Biochemist: The target is S-adenosylmethionine decarboxylase: MSVTVGSESTILPSSAPTTSSPVQAHEMVGEGKAWGLCTAVDLQDCQPDLIRNAEHIRRYVVELCELIGMKRFGECQVVDFGSGRVAGYSMVQLISTSLISGHFANDTNNAYLDIFSCKGYDPAVVEAFSKDFFKARRSTATVTLRY

The starting minibinder is: GRRVSSVREPVRLVVPVGDVLDAVRAVRALLRDYDASDDDGRRQVQEFLAEARRARAAARGGEIPVVRQTLRLRRRQ

The predicted pose of the binder on its target:
Amino acid sequence: MSVTVGSESTILPSSAPTTSSPVQAHEMVGEGKAWGLCTAVDLQDCQPDLIRNAEHIRRYVVELCELIGMKRFGECQVVDFGSGRVAGYSMVQLISTSLISGHFANDTNNAYLDIFSCKGYDPAVVEAFSKDFFKARRSTATVTLRY
Amino acid sequence: GRRVSSVREPVRLVVPVGDVLDAVRAVRALLRDYDASDDDGRRQVQEFLAEARRARAAARGGEIPVVRQTLRLRRRQ
Repeated sequence: MSVTVGSESTILPSSAPTTSSPVQAHEMVGEGKAWGLCTAVDLQDCQPDLIRNAEHIRRYVVELCELIGMKRFGECQVVDFGSGRVAGYSMVQLISTSLISGHFANDTNNAYLDIFSCKGYDPAVVEAFSKDFFKARRSTATVTLRY
Repeated sequence: GRRVSSVREPVRLVVPVGDVLDAVRAVRALLRDYDASDDDGRRQVQEFLAEARRARAAARGGEIPVVRQTLRLRRRQ
């Protein structure tokens, strides 16, 4: 397992210690060697009003899908629930090639995003866009190949 | 959503790509006025981002590659 700080993303192997770059994960899917990929993006210290705005979250999904070439399927669900430490919006958007989801934690202003698709995309693009869109101070991304 | 023209028009991108965020911001700026949600639009945006990735990978030293592409997209009304 490996975690990349800053602009690079890391594939988390199961119990194996080996890490690989996000570009390799993207290519593995495009070459048919992996079924798909999931990128888990953590954002730290997002701008509070952006993560408490359901329309901003819906716009994130629309813009992300246009950016990475994914077709949305159905409406984006943005639901404000939970209590205490975990209170905040949760989001789910089905896409033609799987789904995008996330949770925006009010207590910390952190966001936890999952971009899962059987169609390849560049995880570095996803991380950079997500960090910029929510004005996060820091981000990390973990990429998992799905077989 | 917003109305889009039925006619695709040329849009030129000339982007210095110092890091991936530069390419991302260029596409975001483009998508404010142009639709890329159809198959052809998605393909063209992906081709631009792929070229930006290749240009960054090929850049030597502290060079900032300039990526140039013309896309044909429908304008938002």

Structural biologist: Every structure and outcome here is a computed view of the interface, not a laboratory measurement.

Biochemist: Is binding diminished when binder Arg53 is changed to Trp?

Structural biologist: Yes, predicted binding falls sharply. Arg53, in helix 2, forms a salt bridge with target Asp122. Tryptophan cannot pair charges that way, and the variant has no reliable placement on the target.

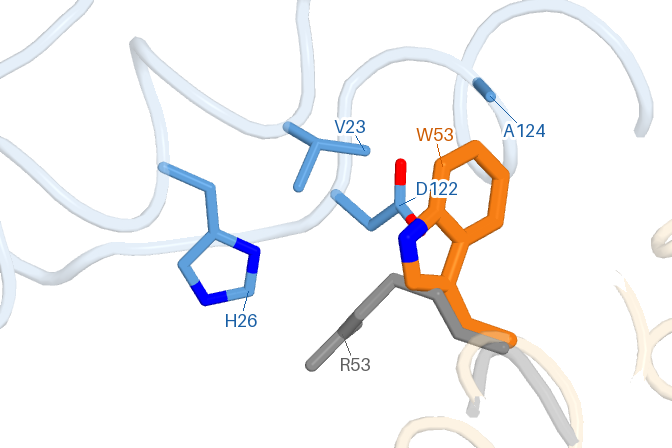
Arg53 to Trp is overlaid on the earlier pose, with the old side chain gray, the new orange, and target Val23, His26, Asp122 and Ala124 blue. The close-ups each come from a single predicted structure, whose polar contacts are dashed; only those that persist from model to model count as bonds in the text.

Biochemist: How does Gln46 to Asn rank against the template, our best design so far?

Structural biologist: Below it in predicted binding. From helix 2, Gln46 hydrogen-bonds to the target's Leu67 backbone and rests against Ile68. Asparagine, one carbon shorter, probably cannot reach them; the binder shifts, and Asn46 only grazes target His26.

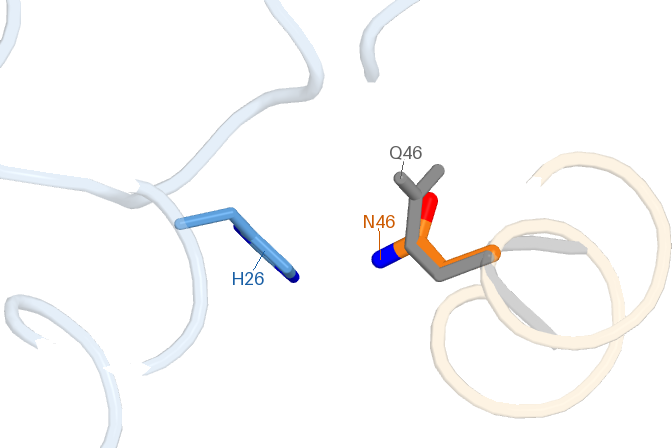
Gln46 to Asn appears near target His26, with the old binder overlaid on the new pose.

Biochemist: Is Arg53 to Phe tolerated without loss of affinity?

Structural biologist: No, much of the predicted affinity is lost, and the binding position becomes uncertain. Both aromatic replacements remove the bridge to target Asp122, suggesting that the charge matters.

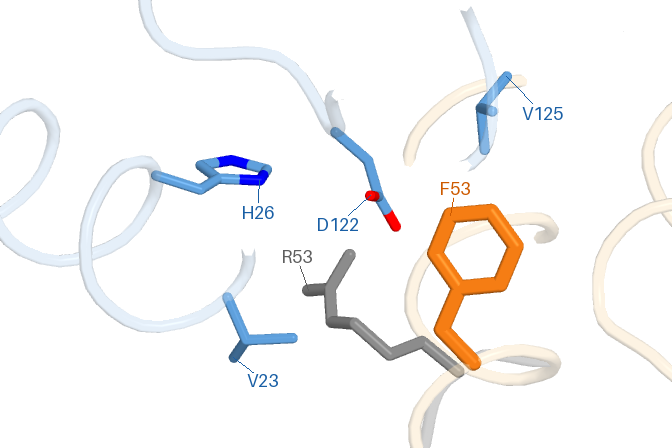
Arg53 to Phe is overlaid on the earlier pose beside target Val23, His26, Asp122 and Val125.

Biochemist: Does Leu31 to His diminish binding?

Structural biologist: Yes, modelled binding weakens. Leu31, in helix 1, lies against target Glu66. Histidine keeps that contact and adds a hydrogen bond to the same residue's backbone, so the contacts don't explain the loss.

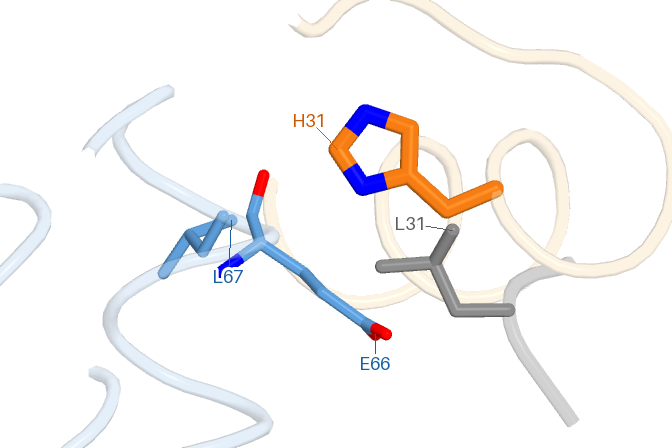
Leu31 to His is shown with target Glu66 and Leu67.

Biochemist: Where does Val15 to Asp rank?

Structural biologist: Far below the template in predicted binding, with no dependable pose. Val15, in strand 1, has no lasting target contact, so a charge here may disturb the binder's own fold.

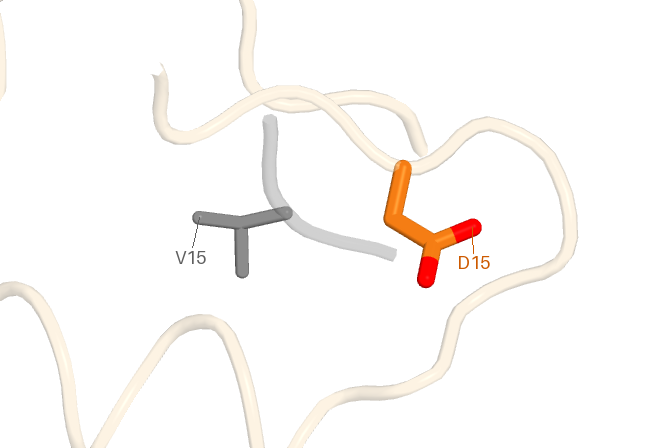
Val15 to Asp is overlaid on the earlier pose, with no target residue close enough to draw.

Biochemist: Is Ala36 to Leu tolerated?

Structural biologist: No, computed affinity drops steeply. This loop alanine makes no consistent target contact, yet the variant cannot be placed reliably. The contacts offer no explanation, though the loop may lack room for leucine.

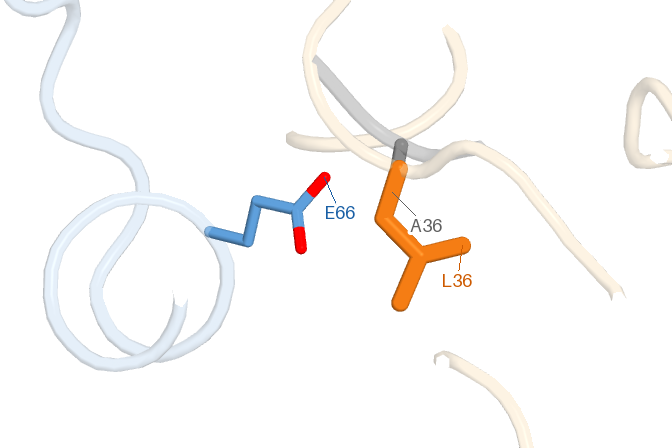
Ala36 to Leu is overlaid on the earlier pose near target Glu66.

Biochemist: Is binding diminished in the Val24 to Ser variant?

Structural biologist: Yes, greatly, in the prediction. Val24, in helix 1, nestles against target Leu67, Val125 and Phe129. Small, polar serine probably covers this hydrophobic patch poorly, and no convincing complex emerges.

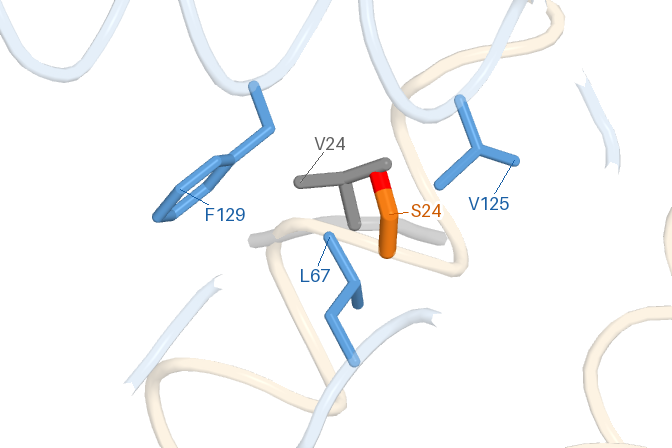
Val24 to Ser is overlaid on the earlier pose with target Leu67, Val125 and Phe129.

Biochemist: How does Val20 to Met compare with the template?

Structural biologist: It ranks lower in predicted binding. Val20, in helix 1, sits against target Ala124 and Val125, whereas methionine only brushes Val125. A long, flexible chain seems to fit less snugly.

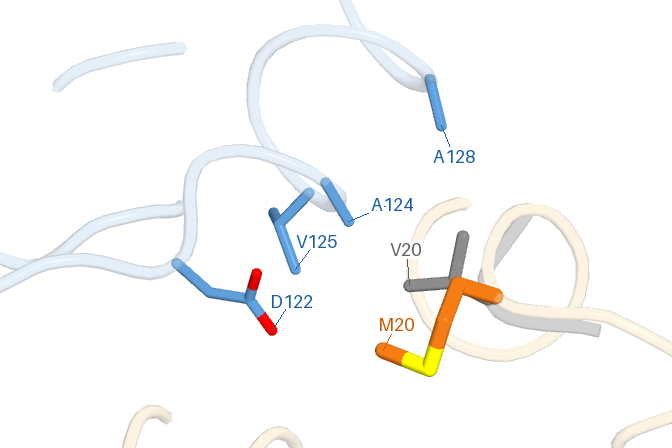
Val20 to Met is shown with target Asp122, Ala124, Val125 and Ala128.

Biochemist: Does Val20 to Tyr preserve affinity?

Structural biologist: No, the expected loss is large. Valine's fit against target Ala124 and Val125 gives way to an uncertain pose, plausibly because the ring is too bulky.

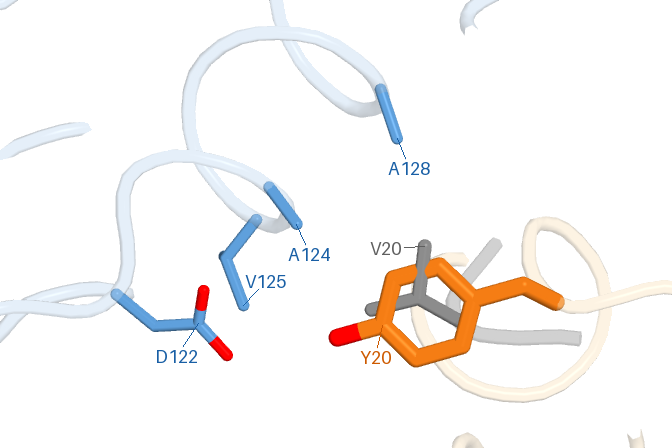
Val20 to Tyr appears beside target Asp122, Ala124, Val125 and Ala128.

Biochemist: Does Arg42 to Phe weaken binding?

Structural biologist: Yes, it is predicted to. Arg42, in helix 2, contacts target Gly69 but sits near the similarly charged Lys119. Phenylalanine removes that repulsion and meets target Ile68 and Gly69, so the contacts alone don't account for the decline.

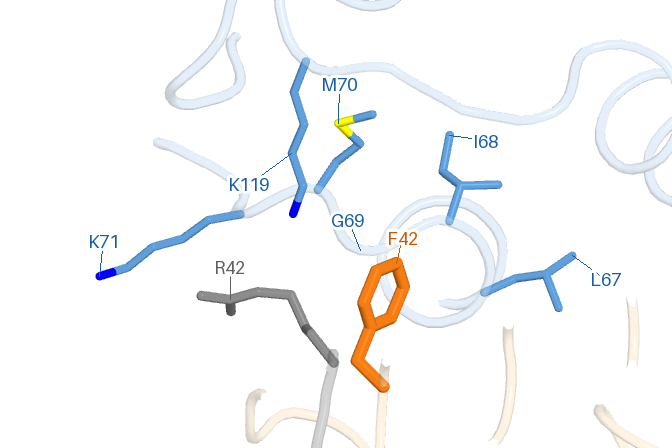
Arg42 to Phe is shown with target residues including Ile68, Gly69 and Lys119.

Biochemist: How should Arg42 to Ala be ranked?

Structural biologist: Far above the template in predicted binding, and it becomes the new template. Alanine only skims target Gly69 and brings no charge near Lys119. Meanwhile, binder Ala36 gains a backbone hydrogen bond with target Glu66, and binder Asp39 a salt bridge with target Lys71. Since phenylalanine also removes the charge, small size probably matters, letting the neighbouring residues settle against the target.

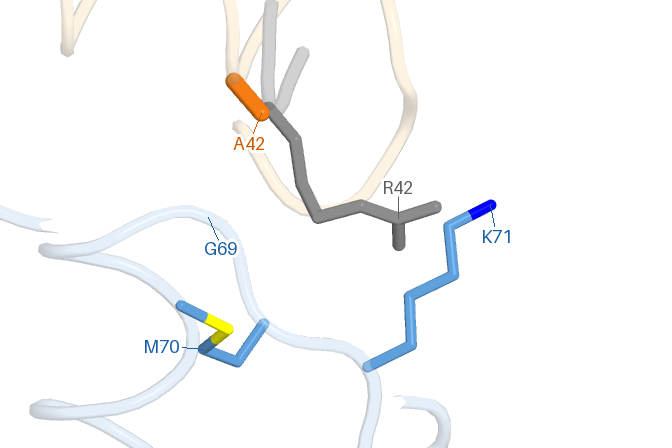
Arg42 to Ala is shown with target Gly69, Met70 and Lys71.

Biochemist: Is Val24 to Phe tolerated on this template?

Structural biologist: No, modelled affinity falls a long way. Valine here contacts target Val125 and Phe129, while the variant finds no trustworthy pose. Taken with serine, this suggests that both size and hydrophobicity matter.

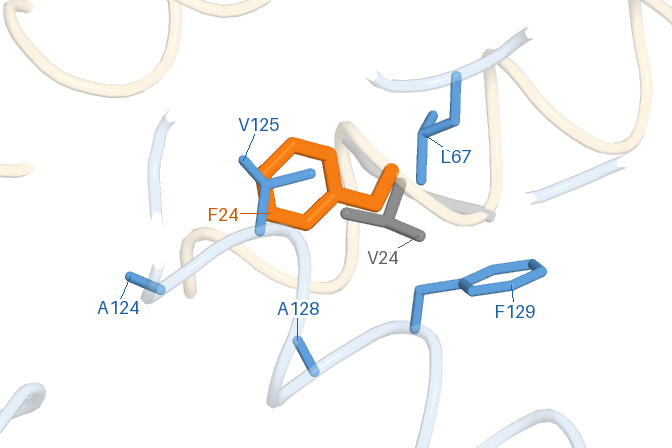
Val24 to Phe is overlaid on the earlier pose among target residues including Leu67, Val125 and Phe129.

Biochemist: Is binding diminished by Val20 to Thr?

Structural biologist: No, predicted binding is enhanced, and Thr20 joins Ala42 in the template. In the Ala42 design, Val20 only lightly touches target Ala124, Val125 and Ala128; threonine fits closely against them. Binder Leu49 also switches from target Leu67 to Val125. Unlike methionine or tyrosine, threonine keeps valine's compact, branched shape, which probably suits this spot, though the hydroxyl's role is unclear.

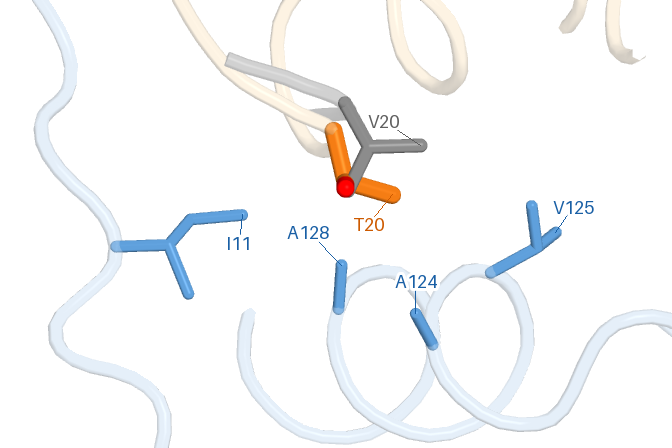
Val20 to Thr appears with target Ile11, Ala124, Val125 and Ala128, with the old binder overlaid on the new pose.

Biochemist: Where does Arg75 to Leu rank?

Structural biologist: About level with the template in computed binding, so it isn't kept. Neither residue at this loop position steadily engages the target, although the pose moves and binder Ser37 loses a backbone hydrogen bond with target Lys71.

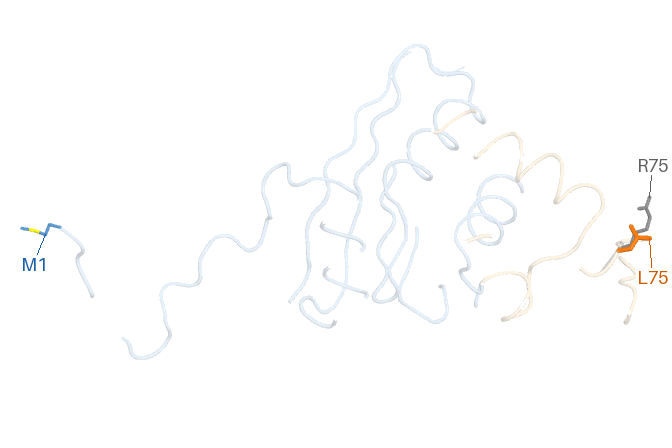
Arg75 to Leu is shown near target Met1.

Biochemist: Is Asp40 to Ala tolerated?

Structural biologist: Yes, with predicted affinity essentially unchanged. The binder shifts, but neither side chain at this helix 2 position holds a target contact. The template keeps Asp40.

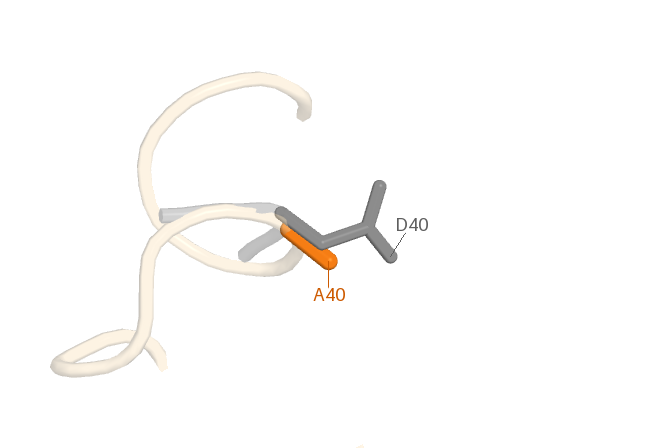
Asp40 to Ala is shown with no target residue close enough to draw.

Biochemist: Does Ala29 to Arg diminish binding?

Structural biologist: No, expected binding is about the same. Although in helix 1, this position has no stable target partner before or after, which may explain the tolerance. Ala29 stays.

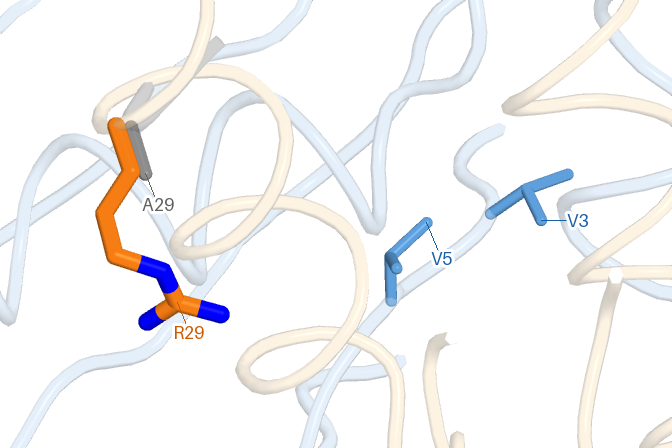
Ala29 to Arg is shown near target Val3 and Val5.

Biochemist: How does Val27 to Lys rank?

Structural biologist: Far below the template in modelled binding, without a credible pose. Val27, in helix 1, leans on target Leu67, and burying a charge against that hydrophobic side chain is likely costly.

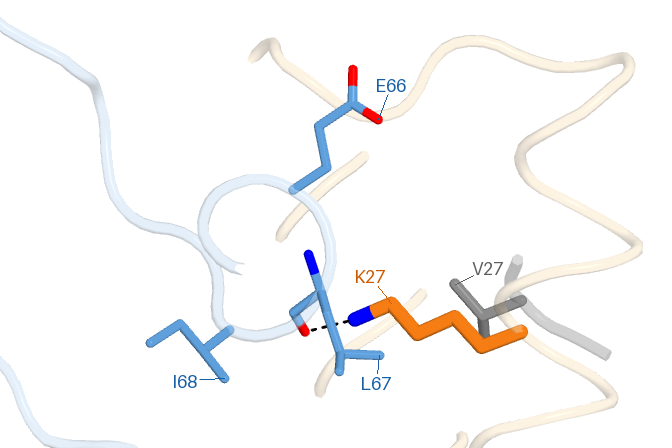
Val27 to Lys is overlaid on the earlier pose with target Glu66, Leu67 and Ile68.

Biochemist: Does Arg12 to Lys preserve affinity?

Structural biologist: Yes, predicted affinity is much the same. This strand 1 replacement keeps the positive charge, and neither residue contacts the target consistently. The template retains Arg12.

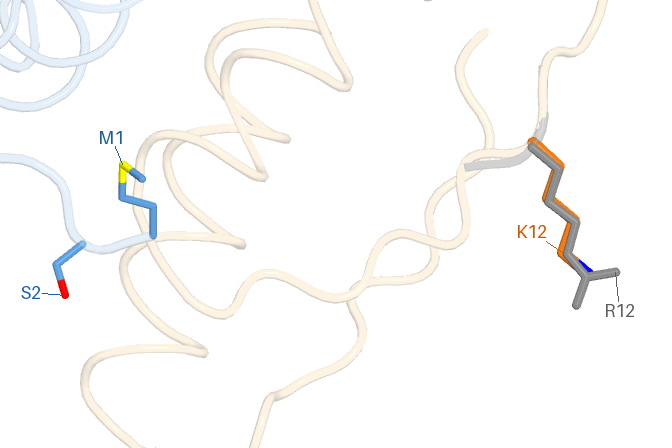
Arg12 to Lys is shown near target Met1 and Ser2.

Biochemist: Is binding diminished in the Pro16 to Glu variant?

Structural biologist: No, computed binding holds about level. Neither proline nor glutamate at this strand 1 position makes a persistent target contact, and the template is unchanged.

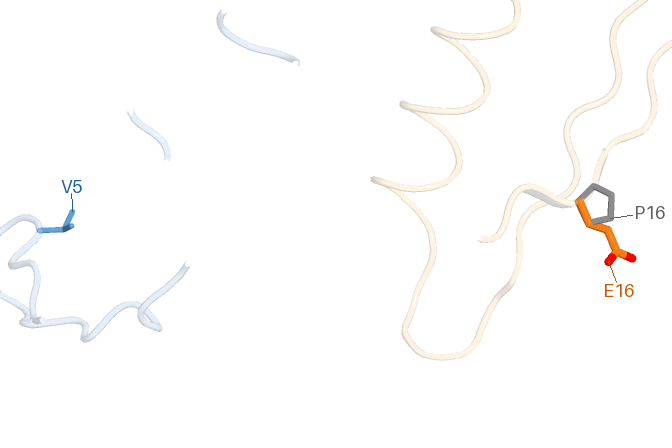
Pro16 to Glu is shown near target Val5.

Biochemist: Which design is best overall?

Structural biologist: The one carrying Arg42 to Ala and Val20 to Thr: GRRVSSVREPVRLVVPVGDTLDAVRAVRALLRDYDASDDDGARQVQEFLAEARRARAAARGGEIPVVRQTLRLRRRQ

Its interface is confidently modelled, and its predicted binding is far better than the starting design's.

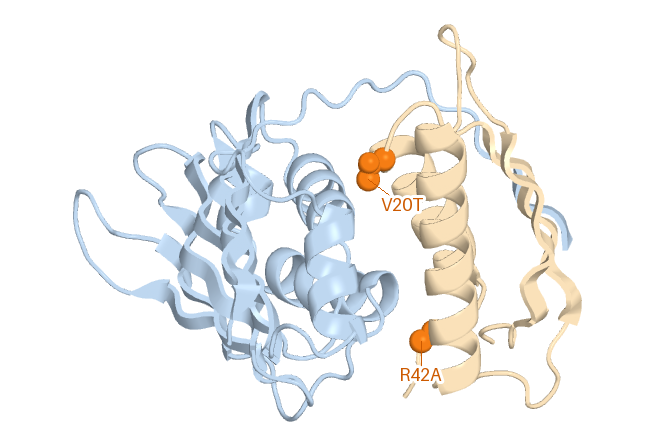
The whole final complex shows the target in pale blue and the binder in pale orange, with binder Thr20 and Ala42 as orange spheres.

Biochemist: What does this target want from a binder?

Structural biologist: The predictions favor compact, branched side chains along binder helix 1: Thr20 against target Ala124, Val125 and Ala128, hydrophobic Val24 against target Val125 and Phe129, and Val27 against target Leu67. They prefer leucine to histidine at binder position 31. In helix 2, they favor a small residue at 42, glutamine's reach at 46 toward the target's Leu67 backbone, and positive Arg53 opposite target Asp122.

Other modelled salt bridges surround this core: binder Arg25 with target Asp132, Arg28 with target Glu63 and Asp132, Asp39 with target Lys71, and Arg76 with target Glu66. Binder Leu21 and Leu49 add packing, but no variant tests these bridges or leucines directly.

The replacements at binder positions 12, 16, 29, 40 and 75 make little predicted difference. The predictions argue against long or bulky side chains at 20, 24, 36 and 42, serine at 24, a shorter amide at 46, aromatics at 53, and charge in place of Val15 or Val27.